Recognition of a DMP19 family protein by an antibody Fv

A single asparagine stands out in the site this antibody addresses. It lies in a helix of the target, where loops from both the heavy and light chains converge on it, and exposed tryptophans and charged side chains lie around it. The target is a DNA mimic protein DMP19 C-terminal domain-containing protein from Gammaproteobacteria.

Target sequence: MAQEYPASYDAVSEKYEAVGFSNLSEKEQAIYTIWWLEAEVNNGGFHQYFWNSSGDHAAFALKSLNNIGATKTASLLQQAIDVAFNGKLPESRLERQNHLKIDEVSKMDKLGDLDSEFYEYSENFYEMLDAYVAK

Starting Fv: VH: QVQLQESGPGLVKPSQTLSLTCSFSGFSLSTSYVTVGWIRQPSGKGLEWLARIIYNNSARYNPSLKSRLTISKDTSKNQVSLKITSVTAADTAVYFCARYDLGNRRFDSWGQGTLVTVSS VL: DIQMTQSTSSLSASVGDRVTITCRASQSIHKLLNWYQQKPGKAVKLLIYWASNLQSGVPSRFSGSGSGTDYTLTISSLQQEDFATYFCQQSLRFPYTFGQGTKLEIK

Predicted complex (target, then binder):
């Protein structure tokens, strides 16, 4: 099933640039963080998501996925946090990068399995997000 | 300097398996924020992305070729290989490998390409 | 799949001309669009990434613009070495897809 990106992301991204993340509404924060989760995992897997600044919002993305009812996608993100960080998401990007060294073959293989599950797109979480935002 | 070079059989008969190898230098899949993908171009036609493999054995494939594709890597040899099963004349093309920069989402270095002809 | 369309398959132009090549996506790609140059017998060369960022080593006469579904590559003063085929490519979603190409020919 192909997923459509939400049209409202561009407006939220522009507002983010003007006022910063903390001054976005909760719904705007959900749009921003879920969009970047999908964009980064689609491109380079959970490794890329956690390596880049998008990973700063991983805890919020997880909460938002649960709030919108995307429980399968939330479960995948939780499992990725468990694999990469032993269940404790680091406070800083540098600490996340220290946990993500490519030479840890077993960890990278497990993240790759989660990437493959994400690429099934078994939930239409953008549709769920749009429904949540409209409320 | 980043360099990539394709090698392949030149001529393959229909129904056989086409095997291609990309040998590269100037970067490593184990220590770089990059990966390698395969793109092909039939004569006088556009470019078609085929596959890529990233930081582990995680691979993505063009669904239009479905299960005919297998991509693999040998990180110690700086090589990425592509196999295409059950080839037909439609698989005749120049085949390129290219380095993909994951951070900036671009194919920033390409090989020169290798022609593969599928003919009886 | 996201379809990329370059409606013009070939253009004729002279050295010194300003040339614009267009590309349309079947859905918004949020500026995740690249431009490449291809000459026979040579490796494909990246020119522009993320719609408007000039790749290192590419002359400043090349520029890109656009958003949403509509994107353009501009060559401000065409040089002899610019006669080639130009492809756009979306990098938002797998499978990555390319436009059909626009061949720029000497007039």
């Amino acid at each position: 099933m192909a997923q459509e990106y939400p049209a409202s992301y561009d407006a939220v991204s522009e507002k983010y640039e003007a006022v910063g993340f903390s001054n976005l509404s909760e719904k705007e924060q959900a749009i921003y963080t879920i969009w970047w989760l999908e964009a980064e995992v689609n491109n380079g897997g959970f490794h890329q998501y956690f390596w880049n600044s998008s990973g700063d919002h991983a805890a919020f993305a997880l909460k938002s996925l649960n709030n919108i009812g995307a429980t399968k996608t939330a479960s995948l993100l939780q499992q990725a946090i468990d694999v990469a960080f032993n269940g404790k998401l680091p406070e800083s990007r540098l600490e996340r990068q220290n946990h993500l060294k490519i030479d840890e073959v077993s960890k990278m293989d497990k993240l790759g399995d989660l990437d493959s599950e994400f690429y099934e797109y078994s939930e239409n979480f953008y549709e769920m997000l749009d429904a949540y935002v409209a409320k | 300097q980043v360099q990539l070079q394709e090698s392949g059989p030149g001529l393959v008969k229909p129904s056989q398996t086409l095997s291609l190898t990309c040998s590269f230098s100037g970067f490593s899949l184990s220590t770089s924020y990059v990966t390698v993908g395969w793109i092909r171009q039939p004569s006088g036609k556009g470019l078609e992305w085929l596959a890529r493999i990233i930081y582990n054995n995680s691979a993505r494939y063009n669904p239009s070729l479905k299960s005919r594709l297998t991509i693999s890597k040998d990180t110690s040899k700086n090589q990425v290989s592509l196999k295409i099963t059950s080839v037909t004349a439609a698989d005749t093309a120049v085949y390129f490998c290219a380095r993909y920069d994951l951070g900036n989402r671009r194919f920033d270095s390409w090989g020169q390409g290798t022609l593969v002809t599928v003919s009886s | 799949d996201i379809q990329m369309t370059q409606s013009t398959s070939s253009l004729s132009a002279s050295v010194g001309d300003r040339v614009t090549i267009t590309c349309r996506a079947s859905q918004s790609i949020h500026k995740l669009l690249n431009w490449y140059q291809q000459k026979p017998g040579k490796a494909v060369k990246l020119l522009i990434y993320w719609a408007s960022n000039l790749q290192s080593g590419v002359p400043s006469r090349f520029s890109g613009s656009g958003s949403g579904t509509d994107y353009t590559l501009t060559i401000s003063s065409l040089q002899q070495e610019d006669f080639a085929t130009y492809f756009c490519q979306q990098s938002l979603r797998f499978p990555y897809t390319f436009g059909q190409g626009t061949k720029l020919e000497i007039k």

Numbering runs sequentially along each chain and follows no antibody scheme. Binder residues are marked heavy or light, and unmarked residues belong to the target. All structures and outcomes are computed rather than measured, with each change in binding reflecting how a structure predictor rates that variant's interface.

In the starting complex the asparagine, N43, forms hydrogen bonds with heavy Y100 and light Y96, offers its backbone to heavy R52, and rests against heavy R105 and light F94. Each mutant is made from the best design so far, called the reference, and compared with it. The starting Fv is the first reference.

1. Q to L at position 27 of the light chain alters a CDR-L1 residue that has no consistent contact with the target. The mutation is predicted to be neutral and is not kept. The leucine settles against target Y5, but this hydrophobic contact is probably too peripheral to matter.

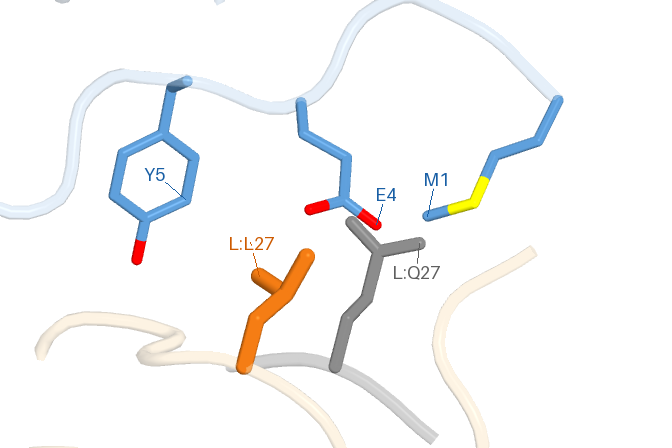
Light Q to L at position 27 is shown near target E4 and Y5, with the old side chain in gray, the new one in orange and target residues in blue. Dashes in these pictures mark polar contacts in a single prediction; the discussion ignores those that don't recur across predictions.

2. In heavy CDR-H1, Y to E at position 33 puts an acid in place of a ring that lies against target Q48 and W51. In silico the mutant is level with the reference, which stands. The glutamate stays against W51 and gives up Q48, suggesting that this position does not depend on an aromatic ring.

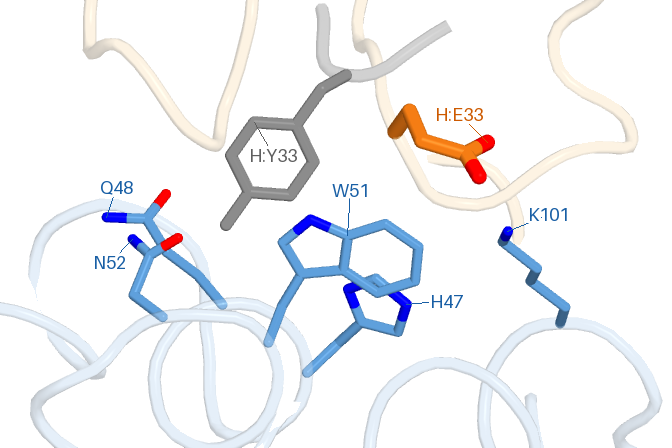
Heavy Y to E at position 33 appears with target H47, Q48 and W51.

3. Light H30, in CDR-L1, forms a hydrogen bond with target D10 and leans on W35. H to I at position 30 is predicted to be neutral, so the histidine stays. The isoleucine lies among Y9, W35 and W36, while light S28 gains hydrogen bonds to D10 and, through its own backbone, to Y5. Light L92 loses its contact with Y5. The gains and losses appear to cancel.

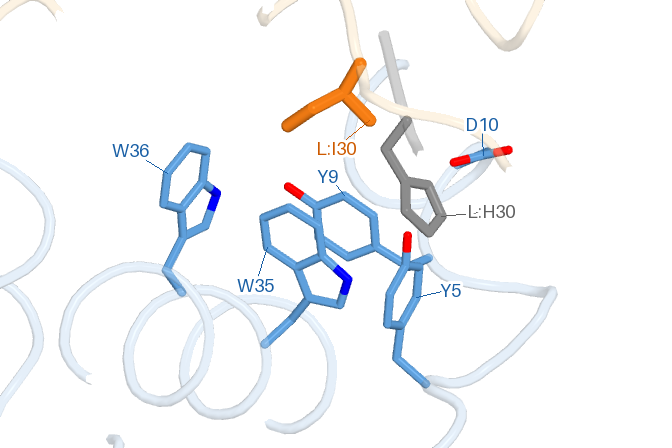
Light H to I at position 30 is drawn among target Y9, D10, W35 and W36.

4. S to N at position 28 of the light chain lengthens a CDR-L1 side chain that only grazes target D10. Computed binding is essentially unchanged, and the mutation is set aside. The asparagine forms a hydrogen bond with D10, but heavy N56 loses its bond to the backbone of M108, which may offset the gain.

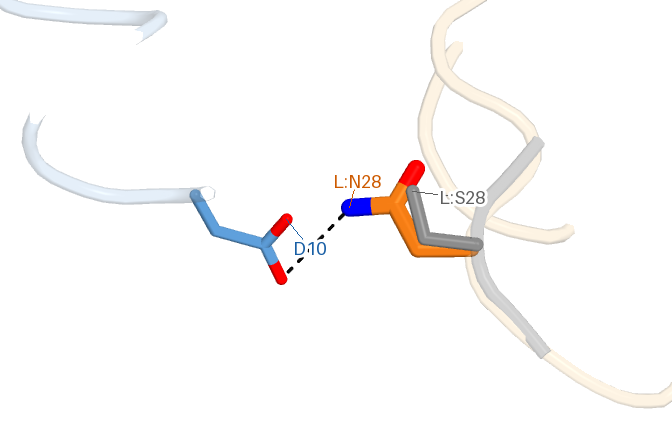
Light S to N at position 28 is shown beside target D10, with the old binder overlaid on the new pose.

5. This mutant combines two heavy-chain mutations, Y to W at position 33 and Y to M at position 55. The first tyrosine touches target Q48 and W51, while the second, in CDR-H2, lies against H47 and M108 and forms a hydrogen bond with D115. The pair is predicted to be neutral and is not retained. The tryptophan now meets H47, and the methionine keeps only M108. The contacts do not explain why these losses cost so little.

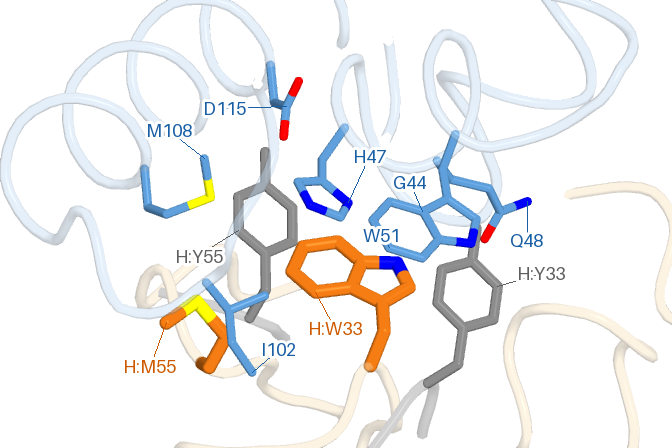
Heavy Y to W at position 33 and Y to M at position 55 appear with target H47, W51, M108 and D115.

6. In heavy CDR-H3, L to F at position 102 accompanies G to E at position 103. The leucine rests on target Q48 and bonds to it through its own backbone, while the glycine has no stable partner. The mutant outperforms the reference in silico and replaces it. The phenylalanine covers G44 and Q48, its backbone now bonds to N52, and the glutamate forms a salt bridge with target R93. Heavy N56 loses its bond to the M108 backbone. A broader packing surface and a new charge pair could both contribute, and this mutant cannot separate them.

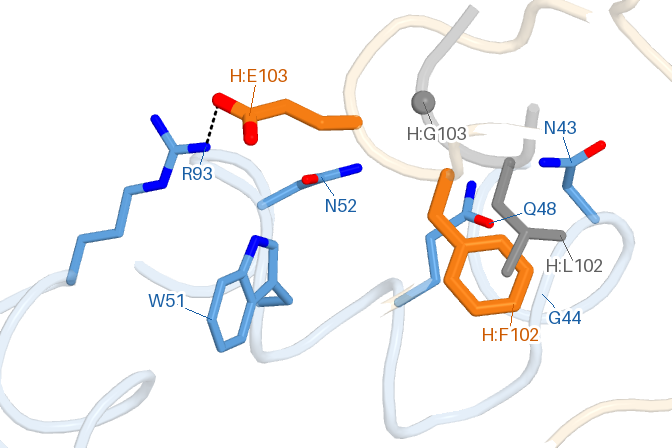
Heavy L to F at position 102 and G to E at position 103 are shown with target G44, Q48, N52 and R93.

7. Two heavy-chain rings are exchanged together, by Y to G at position 33 and F to D at position 102. In the current reference the tyrosine contacts target H47 and W51, and the phenylalanine contacts G44, Q48 and N52. The combination is predicted to be strongly deleterious and is dropped. The binder cannot be placed reliably on the target, so no new contacts can be assigned. Lost packing and the cost of burying a carboxylate are both plausible causes.

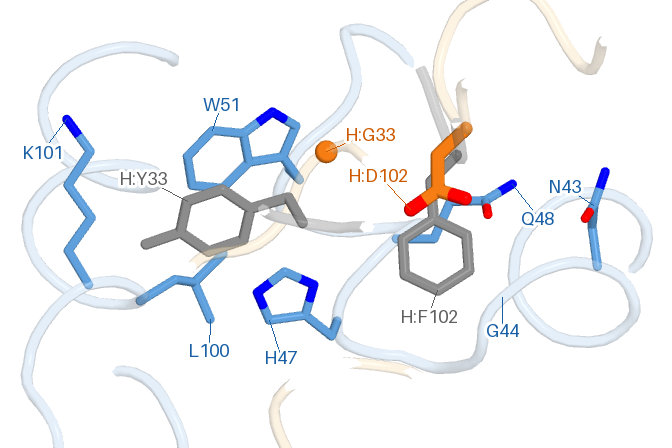
Heavy Y to G at position 33 and F to D at position 102 are drawn with target G44, H47, Q48 and W51.

8. Heavy Y to L at position 33 is paired with F to D at position 102, again replacing the rings that rest on target H47 and W51 and on G44 and Q48. This mutant underperforms by a wide margin in silico, leaving the reference in place. The leucine holds only W51, and the aspartate only Q48, without the backbone bond to N52. A hydrophobic residue at heavy position 33 seems unable to rescue a design with this aspartate.

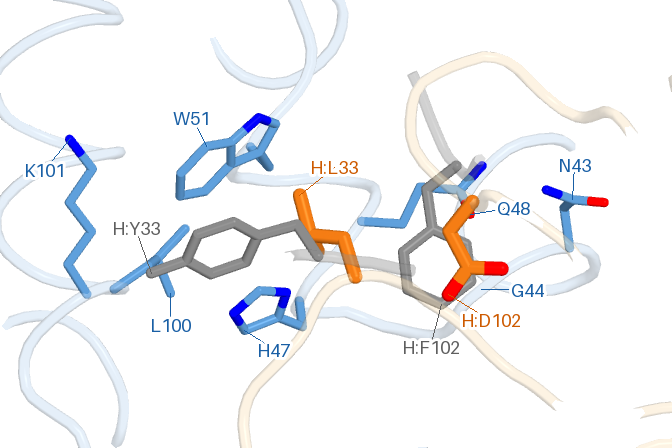
Heavy Y to L at position 33 and F to D at position 102 appear beside target G44, H47, Q48 and W51.

9. E to K at position 103 of the heavy chain reverses the charge that pairs with target R93. The predicted effect is severely deleterious, and the glutamate is retained. No dependable model of the complex emerges. The likely cause is that lysine removes the salt bridge and sets one positive charge against another.

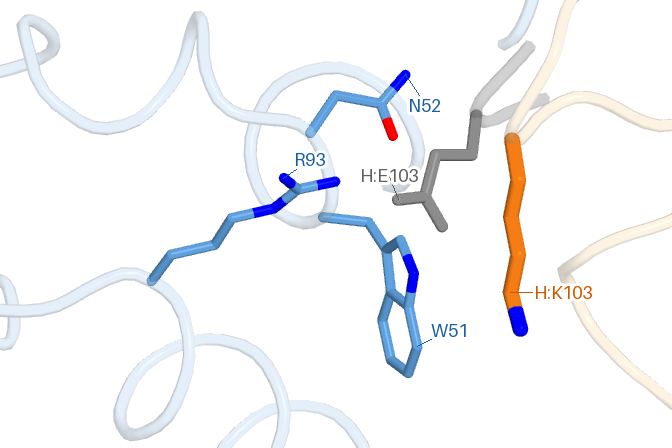
Heavy E to K at position 103 is shown with target W51, N52 and R93.

10. Heavy Y to L at position 33 now comes with F to N at position 102, replacing the tyrosine on target H47 and W51 and the phenylalanine on G44 and Q48. The mutant underperforms in silico and is not kept. The leucine preserves both of the tyrosine's partners, but the asparagine retains only Q48. The loss is milder than in mutant 8, which differs only by having aspartate at heavy position 102, so negative charge there probably carries a penalty of its own.

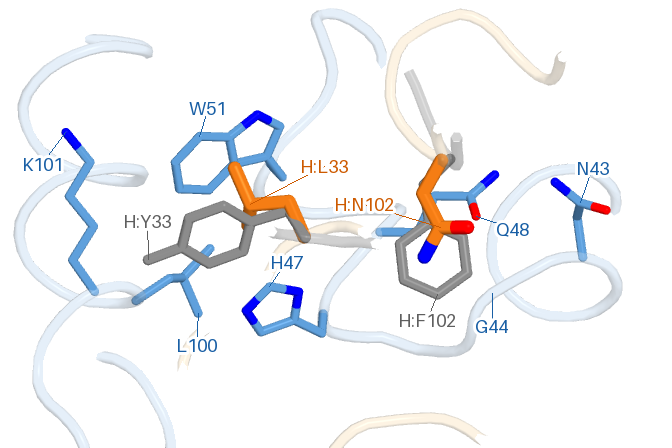
Heavy Y to L at position 33 and F to N at position 102 are drawn near target G44, H47, Q48 and W51.

11. Heavy R105, in CDR-H3, forms a salt bridge with target E40, bonds to the backbone of A39 and lies along N43. R to L at position 105 is predicted to be deleterious, and the reference stands. The leucine merely brushes N43 and Q48, although the backbone of light S91 gains a hydrogen bond to N43. Leucine appears too short to span the distance to A39 and E40.

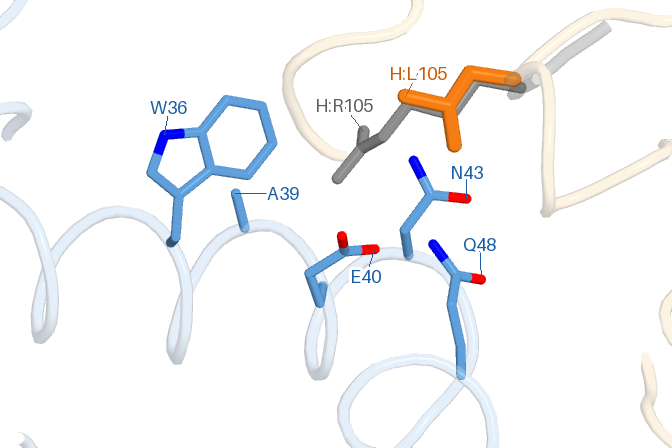
Heavy R to L at position 105 appears with target A39, E40, N43 and Q48.

12. F to V at position 102 of the heavy chain replaces the residue that covers target G44 and Q48 and bonds through its backbone to N52. In silico the mutant falls far below the reference and is discarded. Valine makes only glancing contact with Q48 and N52. Hydrophobic character alone seems insufficient here, since a short, beta-branched side chain probably leaves the surface uncovered and may also shift the loop.

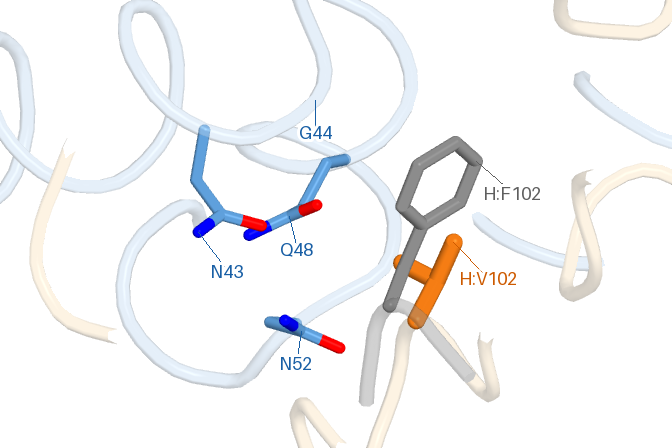
Heavy F to V at position 102 is shown beside target G44, Q48 and N52.

13. R to S at position 105 of the heavy chain puts a small polar residue where arginine engages target A39, E40 and N43. The mutation is predicted to be deleterious and is not carried forward. Serine keeps only a faint contact with N43. As with leucine, the likely shortcoming is reach.

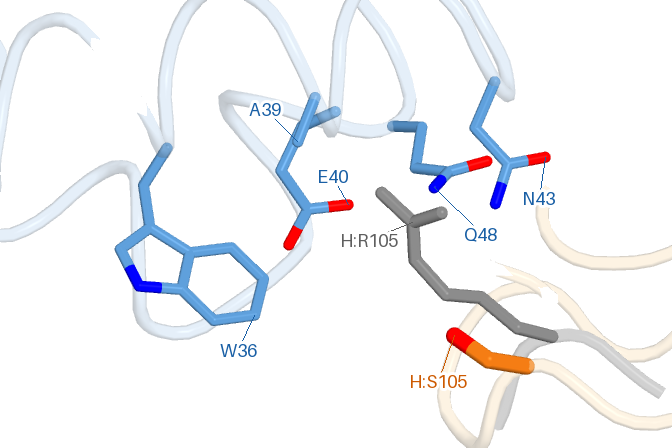
Heavy R to S at position 105 is drawn with target A39, E40 and N43.

14. Heavy E to D at position 103 keeps the charge that pairs with target R93 but shortens the side chain by one methylene group. The mutant underperforms in silico, so glutamate remains. The aspartate makes no salt bridge and only skims W51 and N52, while heavy F102 loses its backbone bond to N52. The negative charge apparently needs the length of glutamate to meet its partner.

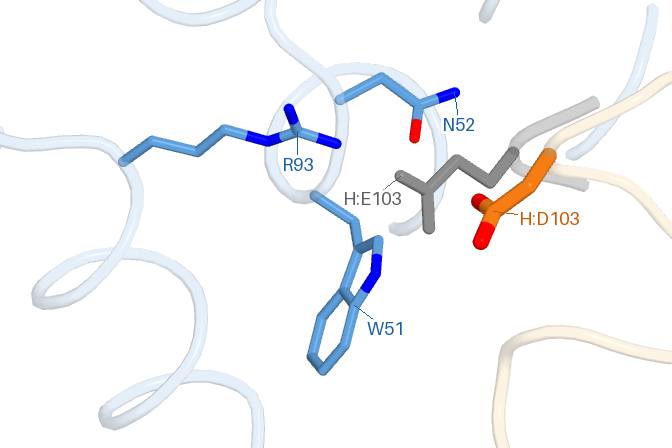
Heavy E to D at position 103 appears near target W51, N52 and R93.

15. Y to P at position 33 of the heavy chain replaces the CDR-H1 ring that lies against target H47 and W51. The mutation is predicted to be beneficial, and this mutant becomes the reference. Proline keeps the contact with W51, while heavy Y55 leaves H47 and forms a hydrogen bond with target D103. Proline often sits well on a tryptophan ring, but glutamate at this position also touches W51 and brings no predicted gain. The advantage may therefore come from a stiffer loop or from the new placement of heavy Y55.

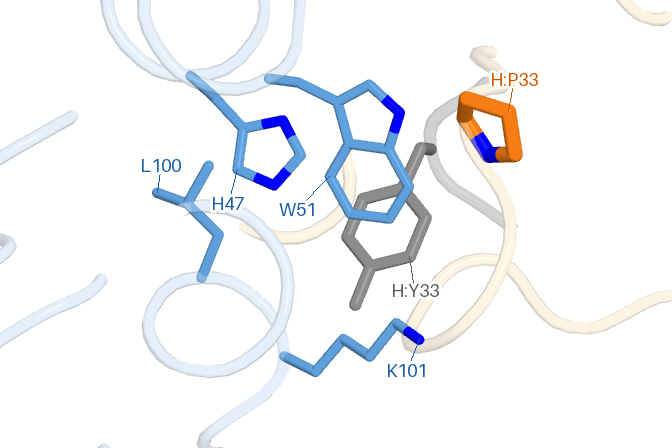
Heavy Y to P at position 33 is shown with target H47 and W51.

16. Heavy R to W at position 105 exchanges the arginine that pairs with target E40, bonds to the A39 backbone and touches N43. In silico the mutant outperforms the reference, and the mutation is kept. The tryptophan spreads across W36, A39, E40 and N43. Its broad ring reaches a stretch of helix that leucine and serine largely miss, and this packing probably outweighs the loss of the arginine's polar bonds.

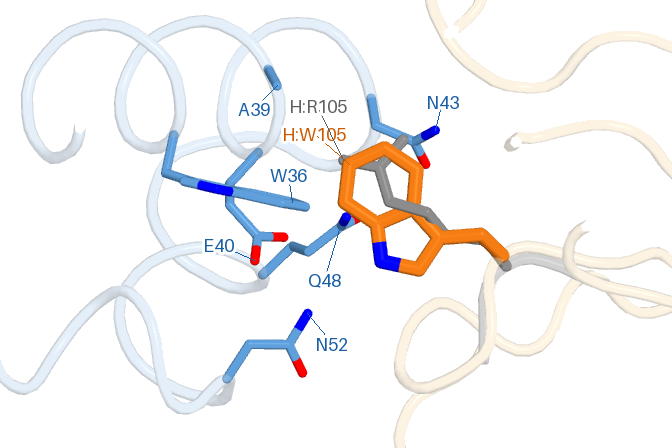
Heavy R to W at position 105 is drawn with target W36, A39, E40 and N43.

Mutant 16 is the best design of the series. It far outperforms the starting Fv in silico, and its interface is predicted with confidence. It carries four heavy-chain mutations: Y to P at position 33, L to F at position 102, G to E at position 103 and R to W at position 105.

Final Fv: VH: QVQLQESGPGLVKPSQTLSLTCSFSGFSLSTSPVTVGWIRQPSGKGLEWLARIIYNNSARYNPSLKSRLTISKDTSKNQVSLKITSVTAADTAVYFCARYDFENWRFDSWGQGTLVTVSS VL: DIQMTQSTSSLSASVGDRVTITCRASQSIHKLLNWYQQKPGKAVKLLIYWASNLQSGVPSRFSGSGSGTDYTLTISSLQQEDFATYFCQQSLRFPYTFGQGTKLEIK

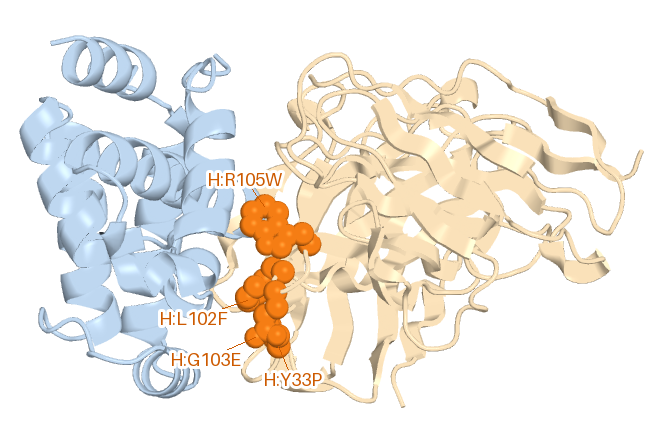
The whole final complex is shown with the target in pale blue, the binder in pale orange and the side chains that differ from the start as orange spheres.

The predictions favor a binder that surrounds target N43 with hydrogen bonds and covers the neighboring helical surface with large rings. In the final model, heavy R52, heavy Y100, light Y96 and the backbone of light S91 bond to N43, while heavy R60 and the backbone of light F94 bond to N42. Light R93 pairs with target E38. These binder positions are never varied, so their importance is inferred from the structure alone.

The clearest preferences lie in heavy CDR-H3. Position 102 favors phenylalanine, which in the final model rests on target H47, Q48 and W51 and bonds through its backbone to N52. Position 103 favors glutamate, an acid long enough to reach target R93. Position 105 favors a large side chain that extends along the helix at A39, E40 and N43, with tryptophan ahead of arginine. In CDR-H1, heavy position 33 favors proline against target W51. The mutations tried at light positions 27, 28 and 30 add or exchange contacts without improving predicted binding.

In the heavy chain, the predictions argue against valine at position 102, and probably against aspartate and asparagine there, although these two are seen only alongside a second mutation. They also disfavor a positive charge or a shortened acid at position 103, and side chains at position 105 that stop short of the helix.